# Reading a minibinder interface on the UPF0235 protein trd_0618

An arginine reaches from a loop of the bacterial UPF0235 protein trd_0618 toward a helical minibinder of 81 residues. Its side chain offers a positive charge, hydrogen bond donors and a long stem to lie against, and several more arginines share the site.

Target sequence: MTFAPIDRAGPAVEFWVQVQPRAPRAEVAGSRRDALLVRVTAPPRDGEANEAVLRLLAETLHLPRGSIRIIAGTAQRRKRIRIDGLTSKELLERLAPILHRS

Starting binder sequence: SKKEIAKRALEVMRKIDEYSKGEIEGIQILIEDLEKHADSKAYRKSIIDNAEEEGRELGKDDPKLKELFDELIKLMKELNQ

Backbone model:
Amino acid sequence: MTFAPIDRAGPAVEFWVQVQPRAPRAEVAGSRRDALLVRVTAPPRDGEANEAVLRLLAETLHLPRGSIRIIAGTAQRRKRIRIDGLTSKELLERLAPILHRS
Amino acid sequence: SKKEIAKRALEVMRKIDEYSKGEIEGIQILIEDLEKHADSKAYRKSIIDNAEEEGRELGKDDPKLKELFDELIKLMKELNQ
Repeated sequence: MTFAPIDRAGPAVEFWVQVQPRAPRAEVAGSRRDALLVRVTAPPRDGEANEAVLRLLAETLHLPRGSIRIIAGTAQRRKRIRIDGLTSKELLERLAPILHRS
Repeated sequence: SKKEIAKRALEVMRKIDEYSKGEIEGIQILIEDLEKHADSKAYRKSIIDNAEEEGRELGKDDPKLKELFDELIKLMKELNQ
């Protein structure tokens, strides 16, 4: 099973992340199965880990923080992310350096 | 030995994964972290912290899962000494 972002109208892209809180450092650590593995140093409290995930994605992808939202799994380690103004092709291009590491 | 403790911890992690029918993705990530980073004190601490959090959450209503997470945490703390 591979990481496969899905295009939405708008344009927009949706994809899964799997979050590991209390990690040694914050990083987008590649993909695992159908999700992007995201490590954050924040504890697993609802607001802290979620905000850390969104900021890290914005920084890693060089996108406006406001274009990125959690649309499902707010209280779960597996979260559905939506990015407005981006296609799946553009997302994969920005992630290429990370996804080719393994 | 520390290698032996790490192998036992991996066995318990795999039992958790099997018992949960692969539905606890967090445990699969911890398996990979231990396999790759057993010598890192920072990663061992991260594994312990995550095992404690998931064990509390998942073990509330599942005594078998609580038992397995408790054993994992014990082994990881031994490894971390």

All structures and binding outcomes here are computed predictions, and none has been measured in an experiment.

That arginine is target R77, which meets N50 and E54 on binder helix 3. The same helix runs along the target loop from P21 to P24 and reaches target P44. Binder helix 2 faces the target's strands, including Q18, Q20, R32, L37 and R39. Each variant is made from, and compared with, the best design so far, called the parent.

## S46F

Binder S46, on helix 3, hydrogen bonds to the backbone of target R22 and rests against P24. With phenylalanine here, predicted binding is weaker. The variant has no reliable placement on the target, so its contacts are unknown. Phenylalanine lacks serine's hydroxyl, which makes loss of the backbone hydrogen bond a likely cause.

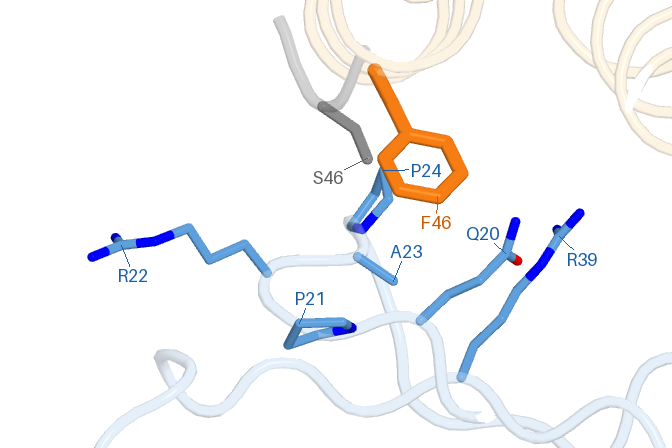
Binder S46F beside target Q20 to P24 and R39, with the old side chain gray, the new one orange and target residues blue. Only one of the repeated predictions is pictured each time, with dashes for its possible hydrogen bonds; the text counts only contacts that most of the models share.

## E32D

On helix 2, binder E32 forms a salt bridge with target R32. Shortening it to aspartate leaves predicted binding about the same, and the parent stays. Binder D32 makes the same bridge, probably because the flexible arginine can meet an acid of either length.

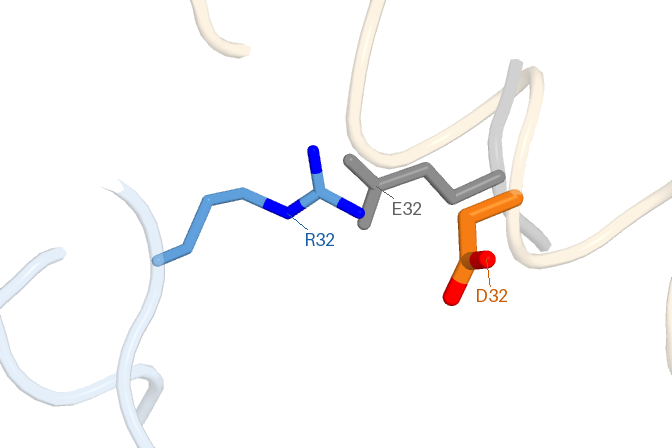
Binder E32D with target R32.

## D33E

Binder D33, also on helix 2, hydrogen bonds to target Q20 and pairs with the charge of R39. Lengthening it to glutamate is predicted to impair binding severely. No dependable bound structure emerges. Since the charge is unchanged, the result suggests that the exact placement of the carboxylate matters here.

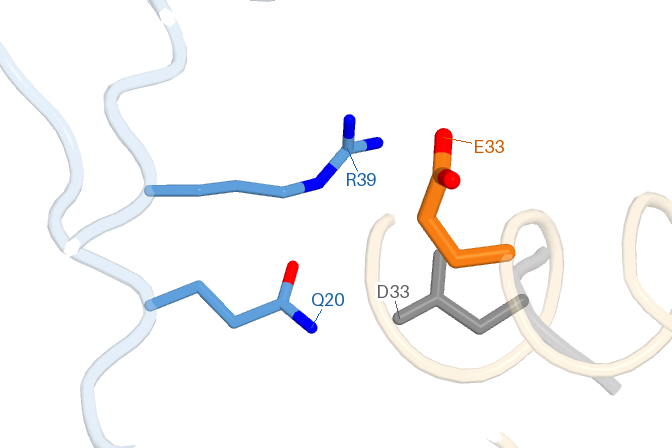
Binder D33E with target Q20 and R39.

## N50Y

From helix 3, binder N50 links two target loops, hydrogen bonding to the P21 backbone and to R77. Tyrosine makes predicted binding far weaker, and the arrangement of the complex becomes uncertain. Asparagine's compact amide can both donate and accept hydrogen bonds, and a long aromatic side chain probably cannot do the same job in that space.

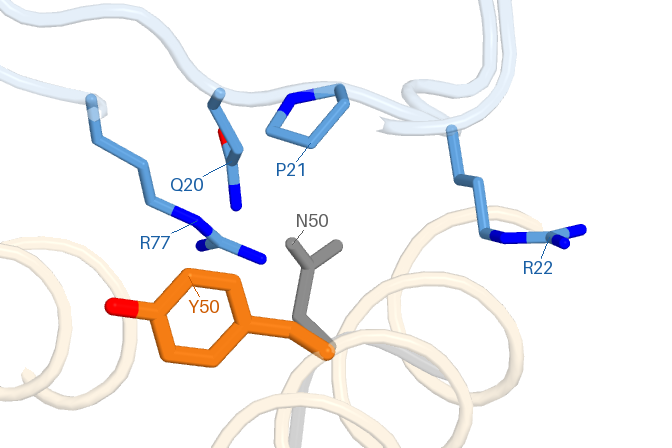
Binder N50Y, laid onto the parent's pose, with target Q20, P21, R22 and R77.

## S46R

Arginine replaces binder S46, the small residue against target P24 and the R22 backbone. Predicted binding is much weaker. There is no trustworthy complex to inspect, but arginine is probably too long to reproduce serine's close hydrogen bond. It also brings positive charge toward a loop that already carries it.

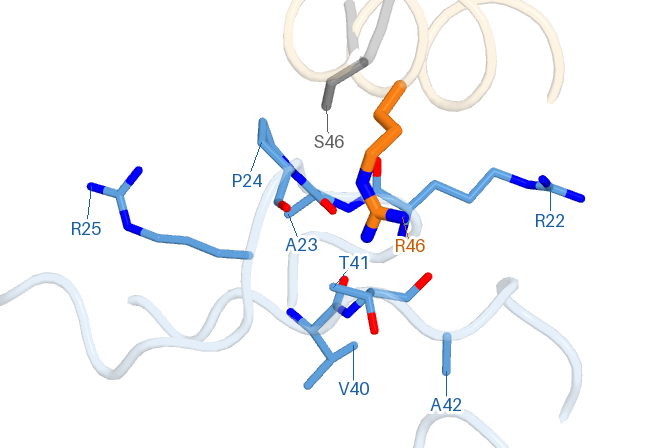
Binder S46R, superimposed on the parent's pose, with target R22 to R25 and V40 to A42.

## S46P

Proline is a compact replacement for binder S46, which touches target P24 and bonds to the R22 backbone. This mutation is predicted to impair binding greatly, leaving the binder without a settled position. Proline cannot donate a hydrogen bond and tends to distort helices, so both the contact and the helix presenting it may suffer.

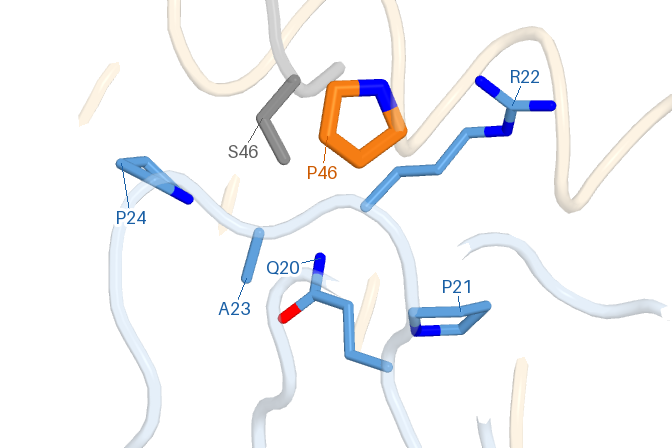
Binder S46P beside target Q20 to P24.

## E54I

Binder E54, on helix 3, lies along target R77 and forms a salt bridge with it. The isoleucine variant has far weaker predicted binding. Its contacts cannot be read with confidence. A branched hydrocarbon might touch an arginine's stem, but it cannot pair with the charge, and that is the likely loss.

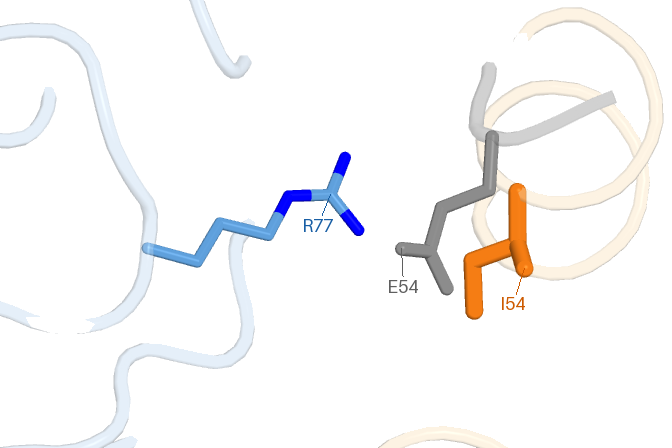
Binder E54I with target R77.

## E53W

Next door, binder E53 rests on target P44 without forming a salt bridge. Predicted binding is essentially unchanged with tryptophan, so the parent is retained. W53 touches both P44 and R77 of the target, while binder E54 stops packing against R77. The gain and the loss may simply cancel.

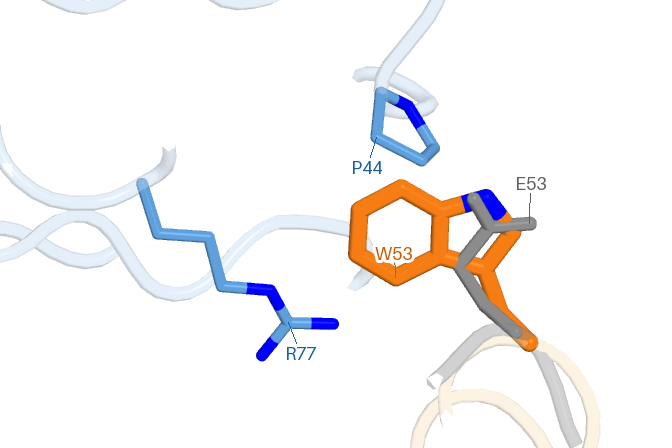
Binder E53W with target P44 and R77.

## E53D

Aspartate shortens binder E53, the residue against target P44, while keeping its charge. Predicted binding is stronger, and this variant becomes the parent. D53 lies against target R22 and forms a salt bridge with it. The shorter side chain appears to hold its carboxylate where the arginine can use it, giving the acid a charged partner on the target.

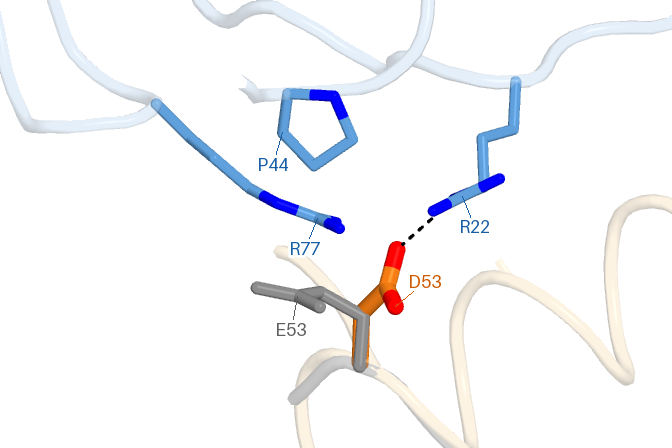
Binder E53D with target R22, P44 and R77.

## E54Q

Glutamine has nearly the shape of binder E54, which both contacts target R77 and pairs with its charge. The swap is predicted to impair binding. Q54 still lies against R77, but the salt bridge is gone. Taken with E54I, this points to negative charge as an important part of what position 54 supplies.

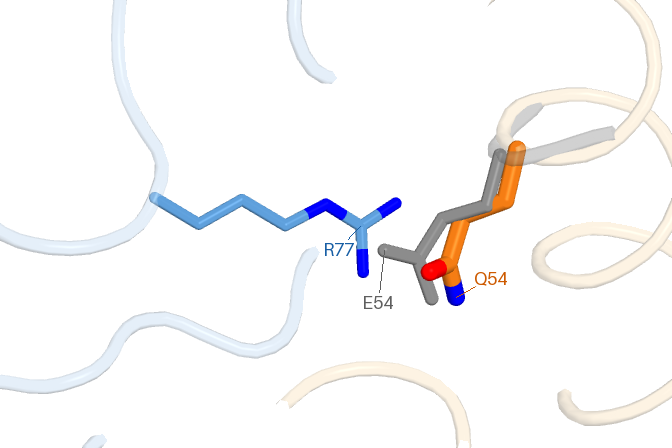
Binder E54Q with target R77.

## S46M

Flexible methionine takes the place of binder S46, next to target P24 and hydrogen bonded to the R22 backbone. Predicted binding becomes far weaker. M46 touches target Q20, A23 and P24 but makes no bond to the backbone. Broader contact apparently cannot replace that polar interaction, a reading that also fits phenylalanine, arginine and proline.

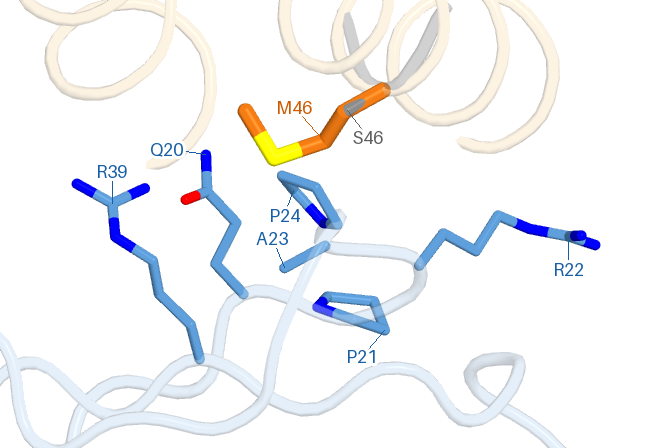
Binder S46M with target Q20 to P24 and R39.

## A42W

Binder A42, early in helix 3, sets its methyl group against target P24. Tryptophan here is predicted to impair binding sharply. W42 still touches P24 and finds no new partner, so the contacts alone do not explain the drop. One possibility is that the large ring keeps the helix from settling close to the loop.

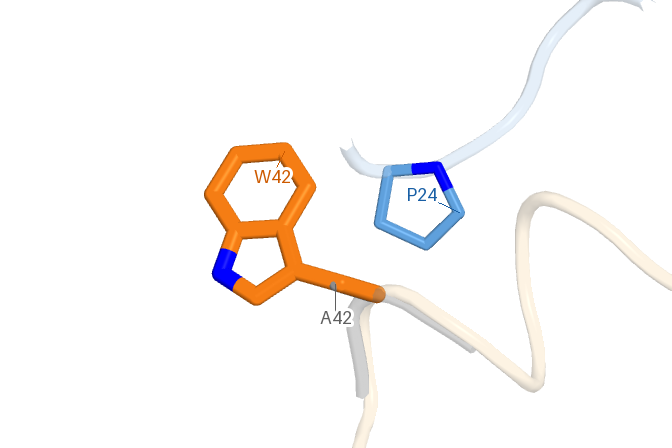
Binder A42W with target P24.

## D53T

The parent's D53 leans on target R22 and makes a salt bridge to it. With threonine, predicted binding is much weaker, and no bound arrangement is well supported. Loss of the charge pair is a plausible cause, and threonine's branching near the backbone, which suits helices poorly, may add to the cost.

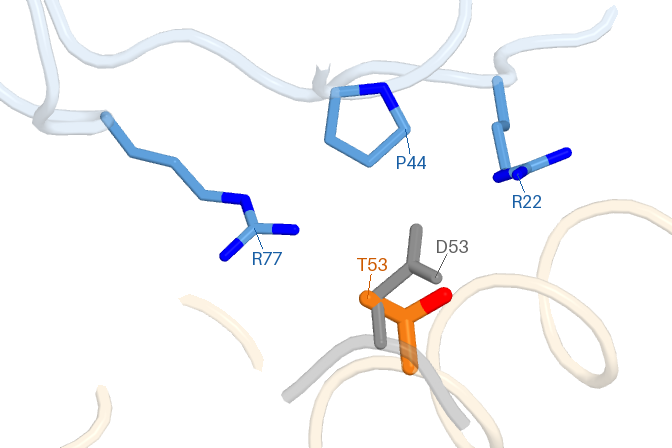
Binder D53T with target R22, P44 and R77.

## E32D alongside D53

Binder E32, still bridged to target R32, is shortened to aspartate in the parent that now carries E53D. Again predicted binding hardly moves, and E32 stays. The salt bridge survives as before. Compare binder position 33, where a one-carbon difference matters greatly in the predictions: neighboring acids can have very different tolerances.

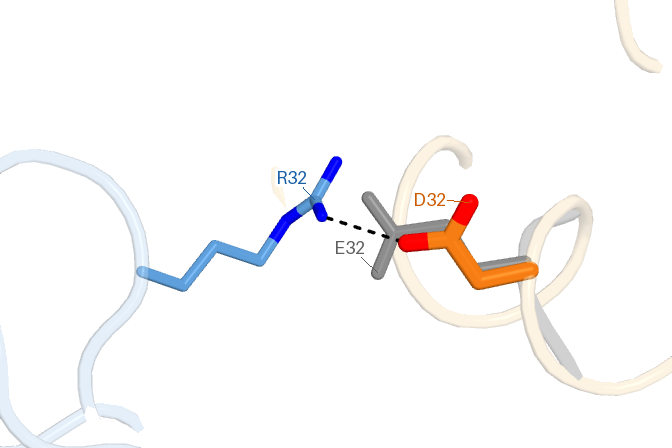
Binder E32D next to target R32.

## D49L

Binder D49, on helix 3, touches target R22 but forms no salt bridge despite their opposite charges. Leucine is predicted to improve binding, and D49L joins E53D in the parent. L49 contacts the same arginine, so no new partner explains the gain. Leucine may suit the hydrocarbon stem of R22 while binder D53 handles its charge. It also favors a helix more than aspartate does.

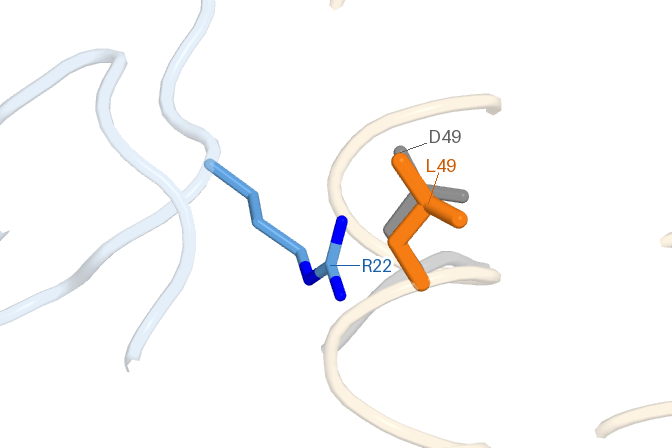
Binder D49L with target R22.

## D33H

In this parent, binder D33 holds a salt bridge to target R39. Changing it to histidine gives far weaker predicted binding. H33 touches target Q20 and R39 and hydrogen bonds to R39, but a mostly neutral ring does not restore the charge pair. Together with D33E, this suggests that the position needs both negative charge and short reach.

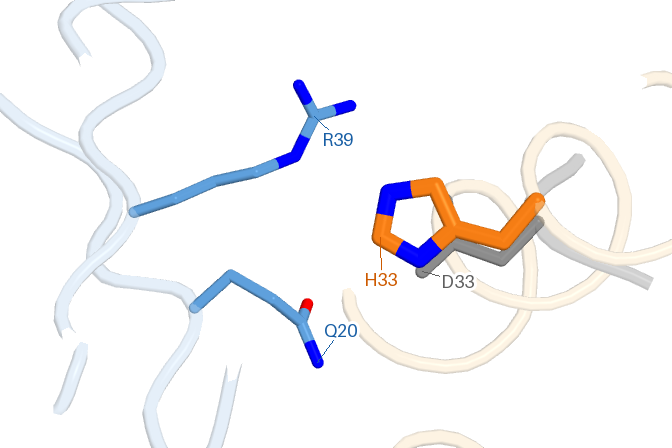
Binder D33H with target Q20 and R39.

## G26S

Binder G26, on helix 2, has no consistent contact with the target. Serine makes predicted binding stronger, and the mutation is carried forward with D49L/E53D. S26 now rests against target R77, so both binder helices engage that arginine. The small side chain probably fills a gap, and replacing flexible glycine may also steady the helix.

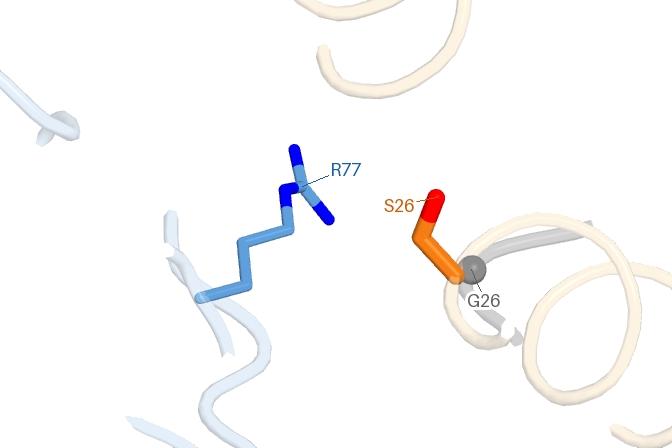
Binder G26S with target R77.

## D53Y

Binder D53 now touches target P44 as well as R22, its salt bridge partner. Predicted binding is far weaker with tyrosine. Y53 keeps only the P44 contact, so losing R22 is the likely cost. This fits the neutral result for E53W, because that tryptophan replaces a glutamate with no salt bridge to lose.

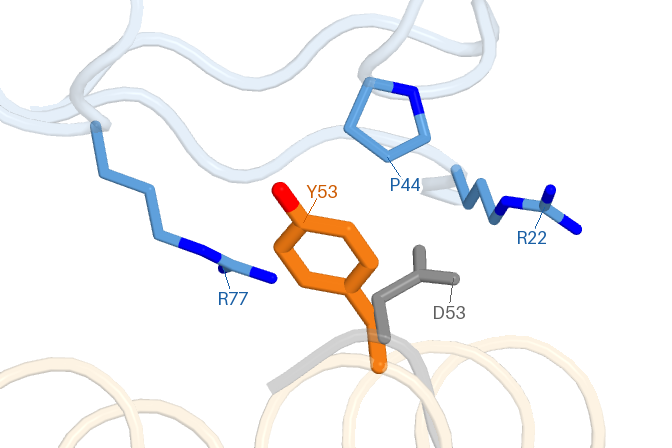
Binder D53Y with target R22, P44 and R77.

## S26Y

Tyrosine enlarges binder S26, which sits against target R77. The change is predicted to impair binding heavily. Y26 still touches R77, but neighboring binder E25 loses its contact with target Q18. The ring may push this part of helix 2 out of position, which would mean there is room for only a small side chain.

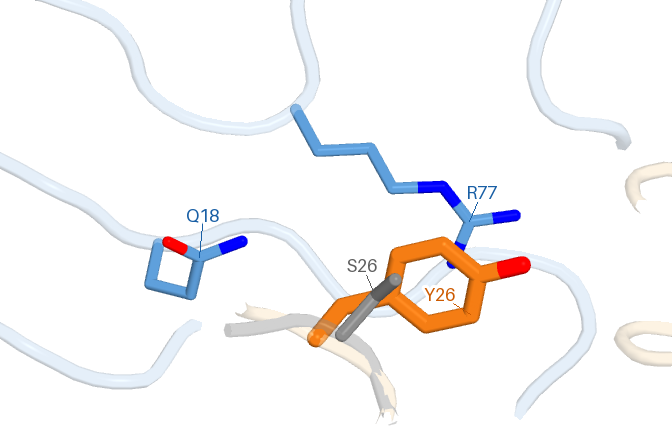
Binder S26Y with target Q18 and R77.

## G26S/D49L/E53D

The best design overall carries G26S/D49L/E53D, and its predicted binding is far stronger than that of the start. Its interface is modelled with confidence, and each mutation is predicted to improve binding in the parent that receives it.

Final binder sequence: SKKEIAKRALEVMRKIDEYSKGEIESIQILIEDLEKHADSKAYRKSIILNAEDEGRELGKDDPKLKELFDELIKLMKELNQ

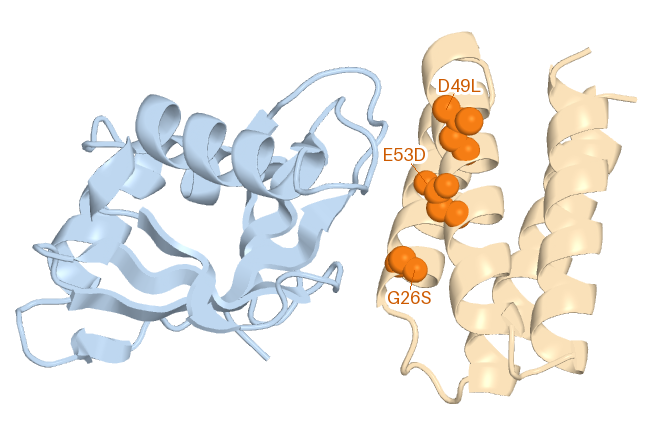
The whole final complex, with the target pale blue, the binder pale orange and the side chains of G26S/D49L/E53D as orange spheres.

## What this target wants from a binder

The predictions favor acids placed to meet particular arginines: binder D33 with target R39, binder D53 with target R22, and binder E54 with target R77. Aspartate is preferred to glutamate at 33 and 53, whereas binder position 32 accepts either against target R32. An acid that merely touches an arginine can be replaced, as at binder position 49, where leucine is favored beside target R22.

Along the target loop from P21 to P24, the predictions favor compact polar residues that hydrogen bond to the backbone, namely binder S46 and N50. Small side chains also suit binder position 42, with alanine against target P24, and position 26, with serine against target R77.

The rest of the modelled interface comes from binder E25, Q28 and I29, gathered around target R32 and its neighbors Q18, R33 and L37, and from binder Y43 on target P24. No variant changes these, so their preferences remain open.

The predictions argue against bulky side chains at binder positions 26, 42, 46 and 50, against proline at 46, and against removing the charge at 33, 53 or 54. They favor keeping a well-placed salt bridge or backbone hydrogen bond over trading it for a larger side chain that touches more of the target.